Q: What is the target, and how does the starting design sit on it?

A: The target is a NodB homology domain-containing protein from unclassified Bacteroidota, possibly just one domain of it. The binder is a 67-residue minibinder with three helices, and at the start it has no reliably predicted placement on the target. Every structure and binding outcome here comes from computation, with nothing measured.

Target sequence: MKSVNKIMNAEKNIYLTFDDGPTPEVTLRVLALLKEYNAKATFFCLGKNVEQFPEIYNEILIQGHAVGNHSYSHLNGWITNNKKYFADVNKASVLIKSRLFRPPYGKLLPIQWFIIKKSYKIVFWTCLSKDYSEKINEEKILYRVKKASKNNAVIVFHDTIKASKKLLNILPEYLEFLKSENFNCVLIK

Starting binder sequence: QFESMDEAFRFMSQNLGDDELDRVFLRVGEALDKLGEFDTQEEMRAAQEKYMIAAAERVRARLEANQ

Predicted complex (target, then binder):
Amino acid sequence: MKSVNKIMNAEKNIYLTFDDGPTPEVTLRVLALLKEYNAKATFFCLGKNVEQFPEIYNEILIQGHAVGNHSYSHLNGWITNNKKYFADVNKASVLIKSRLFRPPYGKLLPIQWFIIKKSYKIVFWTCLSKDYSEKINEEKILYRVKKASKNNAVIVFHDTIKASKKLLNILPEYLEFLKSENFNCVLIK
Amino acid sequence: QFESMDEAFRFMSQNLGDDELDRVFLRVGEALDKLGEFDTQEEMRAAQEKYMIAAAERVRARLEANQ
């Protein structure tokens, strides 16, 4: 079975993901960087943002990226009544046509998981970049995502105003690193 | 003693009414949320499993005490 081992050893796929968009300017600048590096990504969008910025949402799709449901209001599943939580996810589903779902904060209760998995592929992560955090500088964020970069890693960034300065400063260098290491930036299907 | 989150979930679902189940789950979620951020999905799943199992064991003990 040398061919199977050879193929597995040669695979270097990475799943770049962006949560909480679309947002003006930030999402479009991320798209421009991804296009420059011929990278595809998956955007877990908030229904409220898609409703407000449908043209940016459409641009994500036009450029060949995947989208996923990230709820409408970014509710925390651990502290939200289940009926309210499901209603929020369903409200987003009207605007975001996808079988991919990522829970806000990565937080789901077992009943929520059981119900949502009937209609969605639930997508967690292997590395949270923390690009939104005021506690970690750009050099440390870059180190975190580089260190986590291995076959089938799922890296989370946030195309938000809060994260934008750190994200936009580190993303070009990170994409160059992925290119130099022969990673393929692929869609979550 | 429960060995997994799925086992704990099934036990509680089979033995509690919907309103009580919701209250247990919210209590577990609130306790977990106080732990703060998790760096990995594996850490988050491990914490959730631990707290869900503990909740199921408290439910079992209560039900056994009422027999």

Each step makes one or more replacements in the binder and is compared with the reference, the best design up to that point.

Q: What does D33N do in the binder's second helix?

A: The modelled interaction stays about the same. Asparagine keeps the size and shape of aspartate while dropping its negative charge. Neither version docks convincingly, so there are no contacts to compare, and the starting design remains the reference.

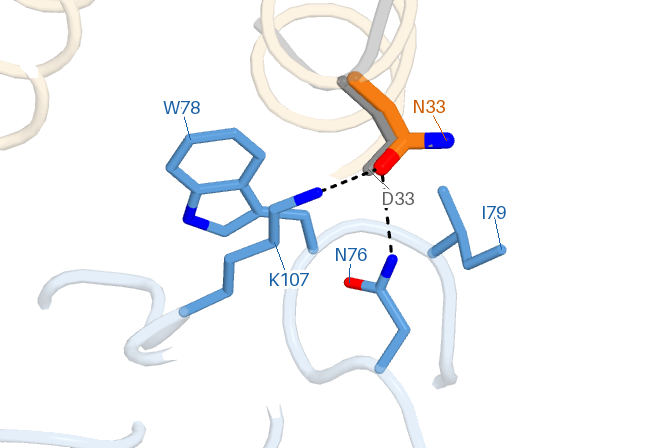
Binder replacement D33N with target N76, W78, I79 and K107, showing the old side chain in gray, the new one in orange and target residues in blue. Dashes in these pictures mark polar contacts in a single prediction; the text counts only contacts that most of the models share.

Q: What about G29A in the second helix together with Q41N in the third?

A: The pair is predicted to weaken binding. Alanine adds a methyl group where glycine has no side chain, and asparagine is a shorter amide than glutamine. The placement is still uncertain, and neither replacement can be singled out. Both are dropped.

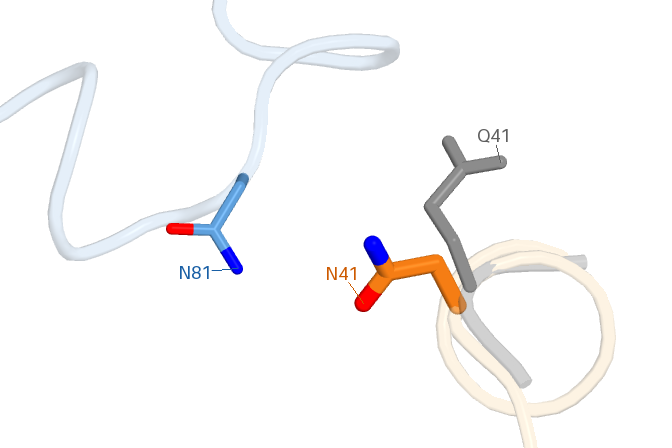
Binder replacement Q41N with target N81, the old binder overlaid on the new pose.

Q: How does D33S fare?

A: It is inferior by the score and is discarded. Serine removes the charge and also shortens the side chain. Since asparagine is tolerated, length or hydrogen-bonding reach may matter more than charge here, though no trustworthy pose supports that inference.

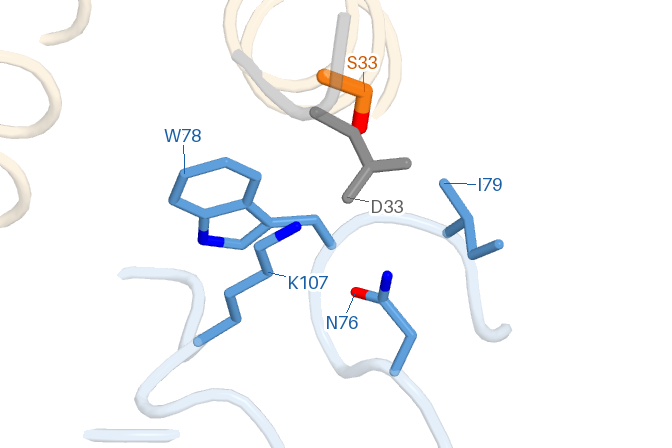
Binder replacement D33S with target N76, W78, I79 and K107.

Q: And E37M, in the loop between the second and third helices?

A: The predicted effect is negative. Methionine is about as long as glutamate but largely nonpolar, so it gives up a charged hydrogen-bond acceptor. With the docking unresolved, no particular lost contact explains the result. E37 stays.

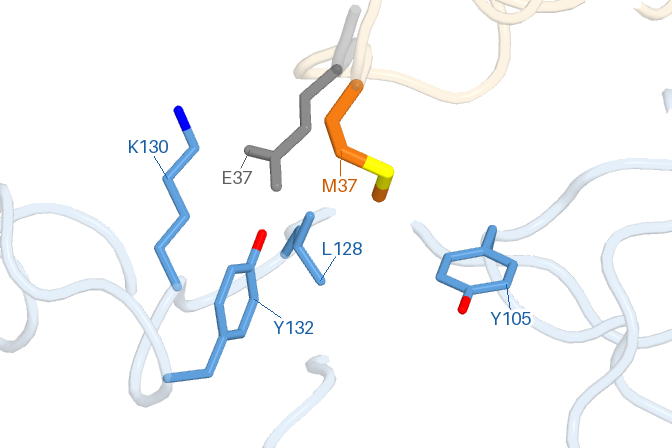
Binder replacement E37M with target Y105, L128, K130 and Y132.

Q: What happens with G29L?

A: The modelled interaction gets weaker, and the reference keeps glycine. Leucine usually suits a helix better than glycine does, so its bulk is a likelier problem than its backbone preference. That is tentative, because neither design has a dependable position on the target.

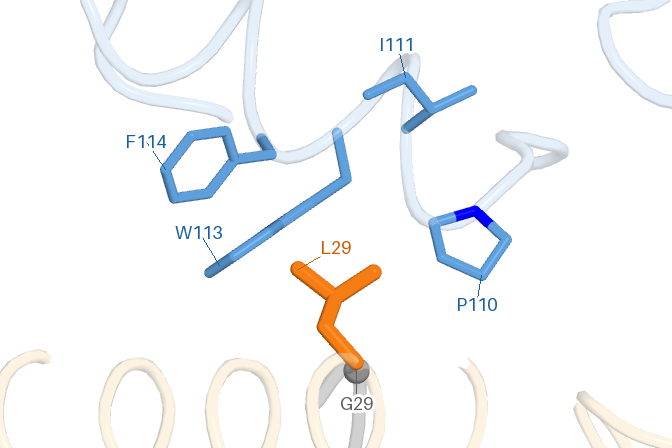
Binder replacement G29L with target P110, I111, W113 and F114, the old binder overlaid on the new pose.

Q: What comes of combining E30N and Q41E?

A: There is little change by the score. A negative charge leaves the second helix and another appears on the third. Both could be harmless, or their effects could cancel, and the unsettled pose cannot distinguish these cases. Neither is carried forward.

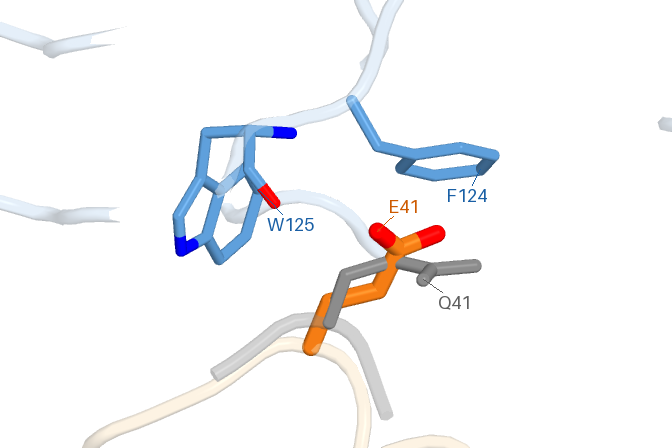
Binder replacement Q41E with target F124 and W125.

Q: What does F9D do in the first helix?

A: The predicted effect is roughly neutral, so F9 stays. Exchanging an aromatic ring for a small acid is drastic chemistry. However, a binder with no established interface may have little to lose, so this says little about what a docked binder needs there.

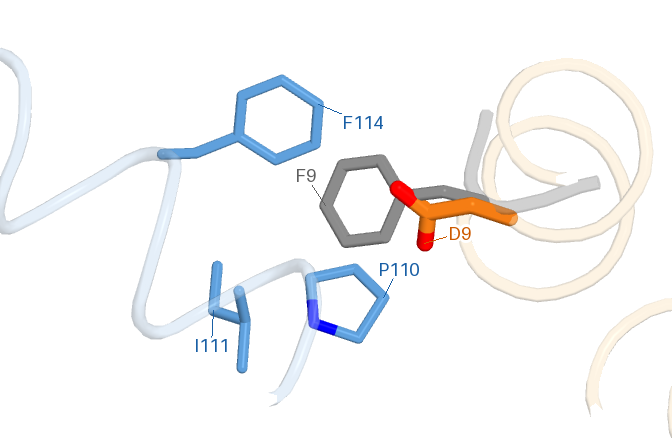
Binder replacement F9D with target P110, I111 and F114.

Q: How about G29W with F38I?

A: Together they are inferior by the score, and both are set aside. The largest side chain replaces the smallest in the second helix, while the loop trades a flat ring for a branched aliphatic group. The docking remains unclear and either could be responsible. Still, designs with alanine, leucine or tryptophan at position 29 all fare worse, which would fit limited room there.

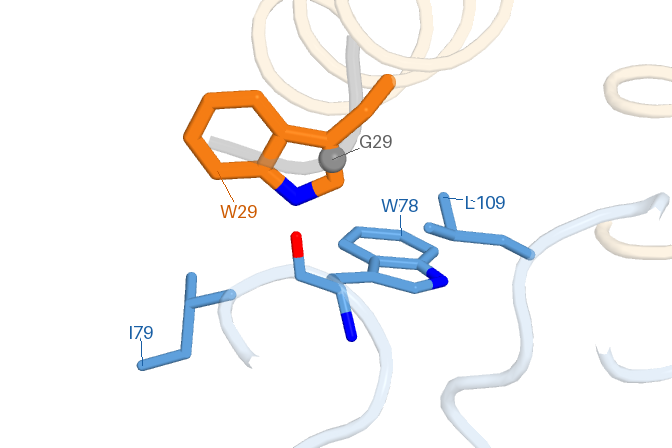
Binder replacement G29W with target W78, I79 and L109.

Q: What is the result of F9W together with M44Q?

A: The modelled interaction gets stronger, and this design becomes the reference. There is now a pose clear enough to read. Binder W9 rests against target P110 and I111, a nonpolar patch suited to an aromatic ring. Binder Q44, in the third helix, lies against target W78 and K107 and hydrogen-bonds to the backbone of target Y105 and G106.

Glutamine has roughly methionine's reach but ends in an amide, which can pair with exposed backbone groups in a loop. That may help fix the binder's orientation, although this step cannot divide the credit between the two replacements.

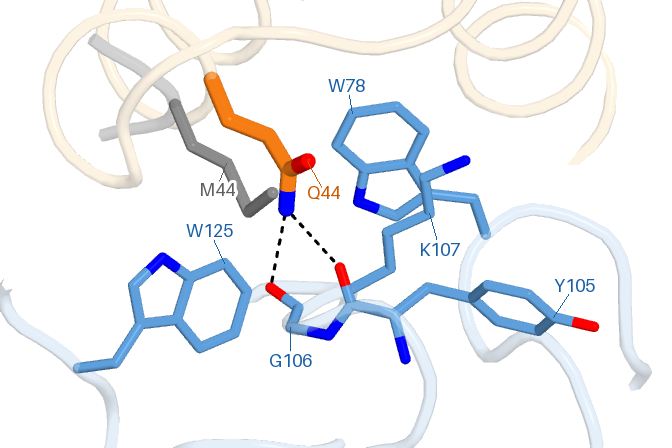
Binder replacement M44Q with target W78, Y105, G106, K107 and W125.

Q: What follows from E30K in the second helix?

A: It is predicted to strengthen binding and joins the reference. Both glutamate and lysine lie against target I79, and lysine's longer hydrocarbon stem may suit that nonpolar neighbour better. Elsewhere, binder Q48 gains a hydrogen bond to target W78. The lysine forms no salt bridge with the target, so the contacts give no direct reason to credit the charge reversal.

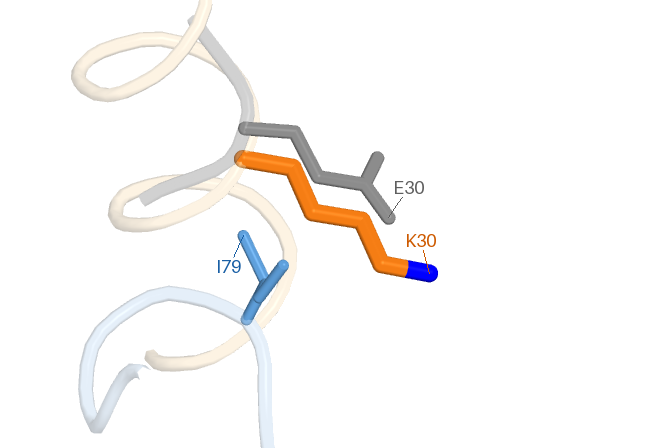
Binder replacement E30K with target I79.

Q: And F25E, in the same helix?

A: This design is far superior by the score and takes over as the reference. The contacts do not explain such a large gain. Glutamate touches target I111 just as phenylalanine does, and the hydrogen bond from binder Q48 to target W78 is lost. Possibly a slimmer, more flexible side chain fits this spot better than a rigid ring, even beside a hydrophobic residue.

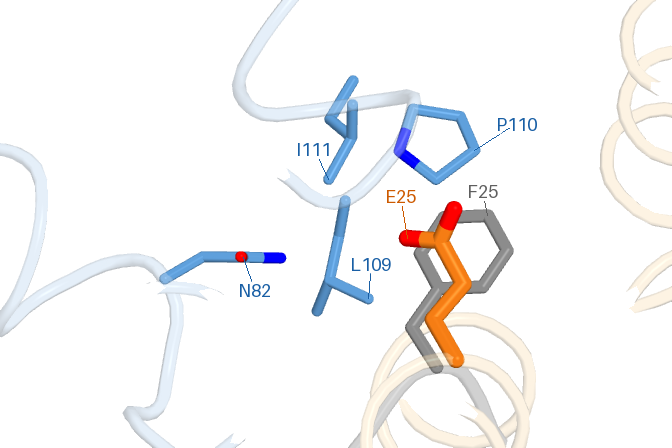
Binder replacement F25E with target N82, L109, P110 and I111.

Q: What does R62L do, near the end of the third helix?

A: The modelled interaction is essentially unchanged. Neither arginine nor leucine makes a lasting contact with the target, which probably explains why swapping a charged group for a nonpolar one matters so little. The reference keeps R62.

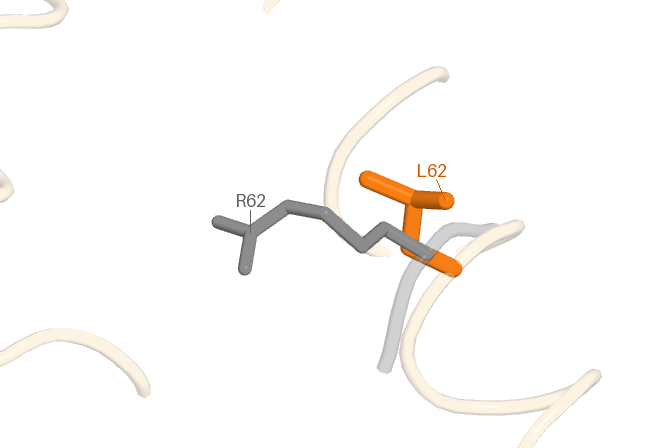
Binder replacement R62L, with no target residue near enough to draw.

Q: How does E37I turn out in the loop?

A: The predicted effect is negative, and it is not kept. Binder E37 both rests against target Y132 and hydrogen-bonds to it, whereas isoleucine holds no steady contact with the target. A tyrosine hydroxyl is a good partner for a carboxylate, and isoleucine is shorter and cannot offer that pairing. With methionine also faring worse, the position appears to want a polar tip.

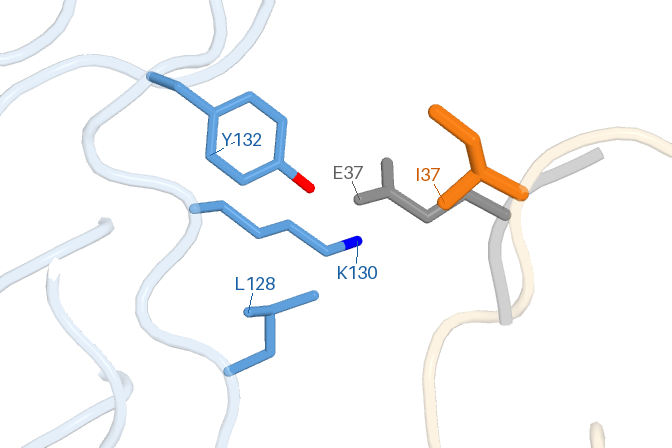
Binder replacement E37I with target L128, K130 and Y132.

Q: What about E25N together with Q44L?

A: The modelled interaction gets much weaker, so both are rejected. Binder E25 sits against target I111, while the shorter asparagine only grazes target W78 and L109. At binder position 44, leucine still touches target W78 and also meets G106, but glutamine's hydrogen bonds to the backbone of Y105 and G106 are gone.

Lost reach at one site and lost hydrogen bonding at the other are both plausible causes. Because they arrive together, their shares are unknown.

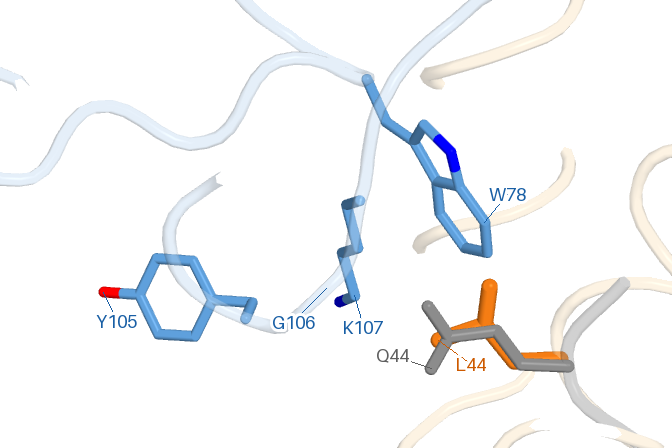
Binder replacement Q44L with target W78, Y105, G106 and K107.

Q: What happens with W9F in the first helix?

A: Restoring phenylalanine is predicted to strengthen binding, and it enters the reference. It keeps tryptophan's contacts with target P110 and I111 and adds target F114. Binder E25 now also touches target P110 and hydrogen-bonds to the backbone of I111, and binder Q48 regains its hydrogen bond to target W78.

The smaller ring may let the helices settle more snugly. The result also suggests that M44Q was the useful half of the earlier pair, though it is never tried alone on the starting design.

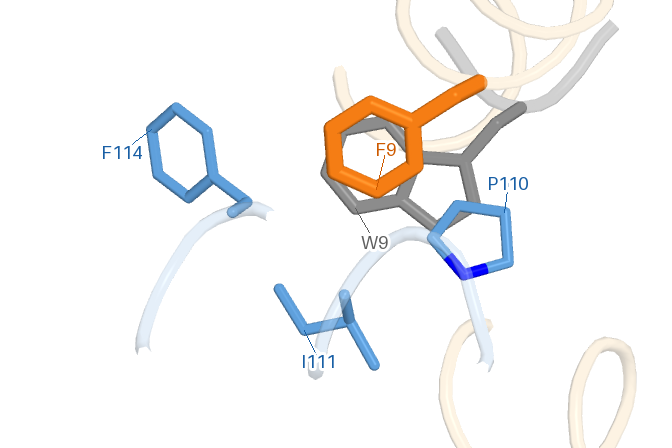
Binder replacement W9F with target P110, I111 and F114.

Q: Which design is best overall?

A: The one from that last step. It differs from the start by F25E, E30K and M44Q, is far superior by the score, and has a confidently predicted interface.

Final binder sequence: QFESMDEAFRFMSQNLGDDELDRVELRVGKALDKLGEFDTQEEQRAAQEKYMIAAAERVRARLEANQ

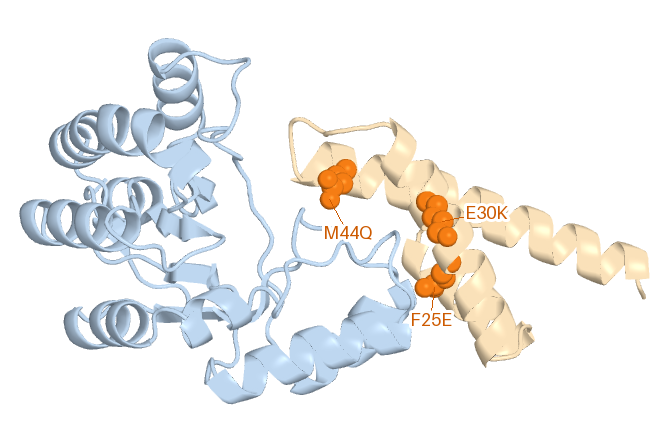
The final complex, with the target in pale blue, the binder in pale orange and the side chains that differ from the start as orange spheres.

Q: What does this target want from a binder?

A: The predictions favor nonpolar packing combined with polar side chains long enough to reach target backbone. Around target P110, I111 and F114, they prefer phenylalanine to tryptophan at binder position 9, with binder M5 and M52 also covering P110. Beside it, they favor glutamate at binder position 25, whose stem can lie along the patch while its tip meets the backbone of I111.

Target W78 and I79 form another focus. Binder L32, F38, Q44 and Q48 surround the tryptophan, while L26, K30 and D33 meet the isoleucine. Glutamine suits position 44, where it bonds to the backbone of target Y105 and G106, and lysine is preferred to glutamate at 30.

Binder acids supply further polar links: E37 to target Y132, D33 to N76 and K107, D39 to K130 and R144, and D22 to N82. Of these, only E37 is probed in a docked design.

The predictions argue against a nonpolar residue at binder position 37, phenylalanine at 25, and asparagine at 25 combined with leucine at 44. Less firmly, since the evidence comes from uncertain poses, they also disfavor serine at 33 and added bulk at 29.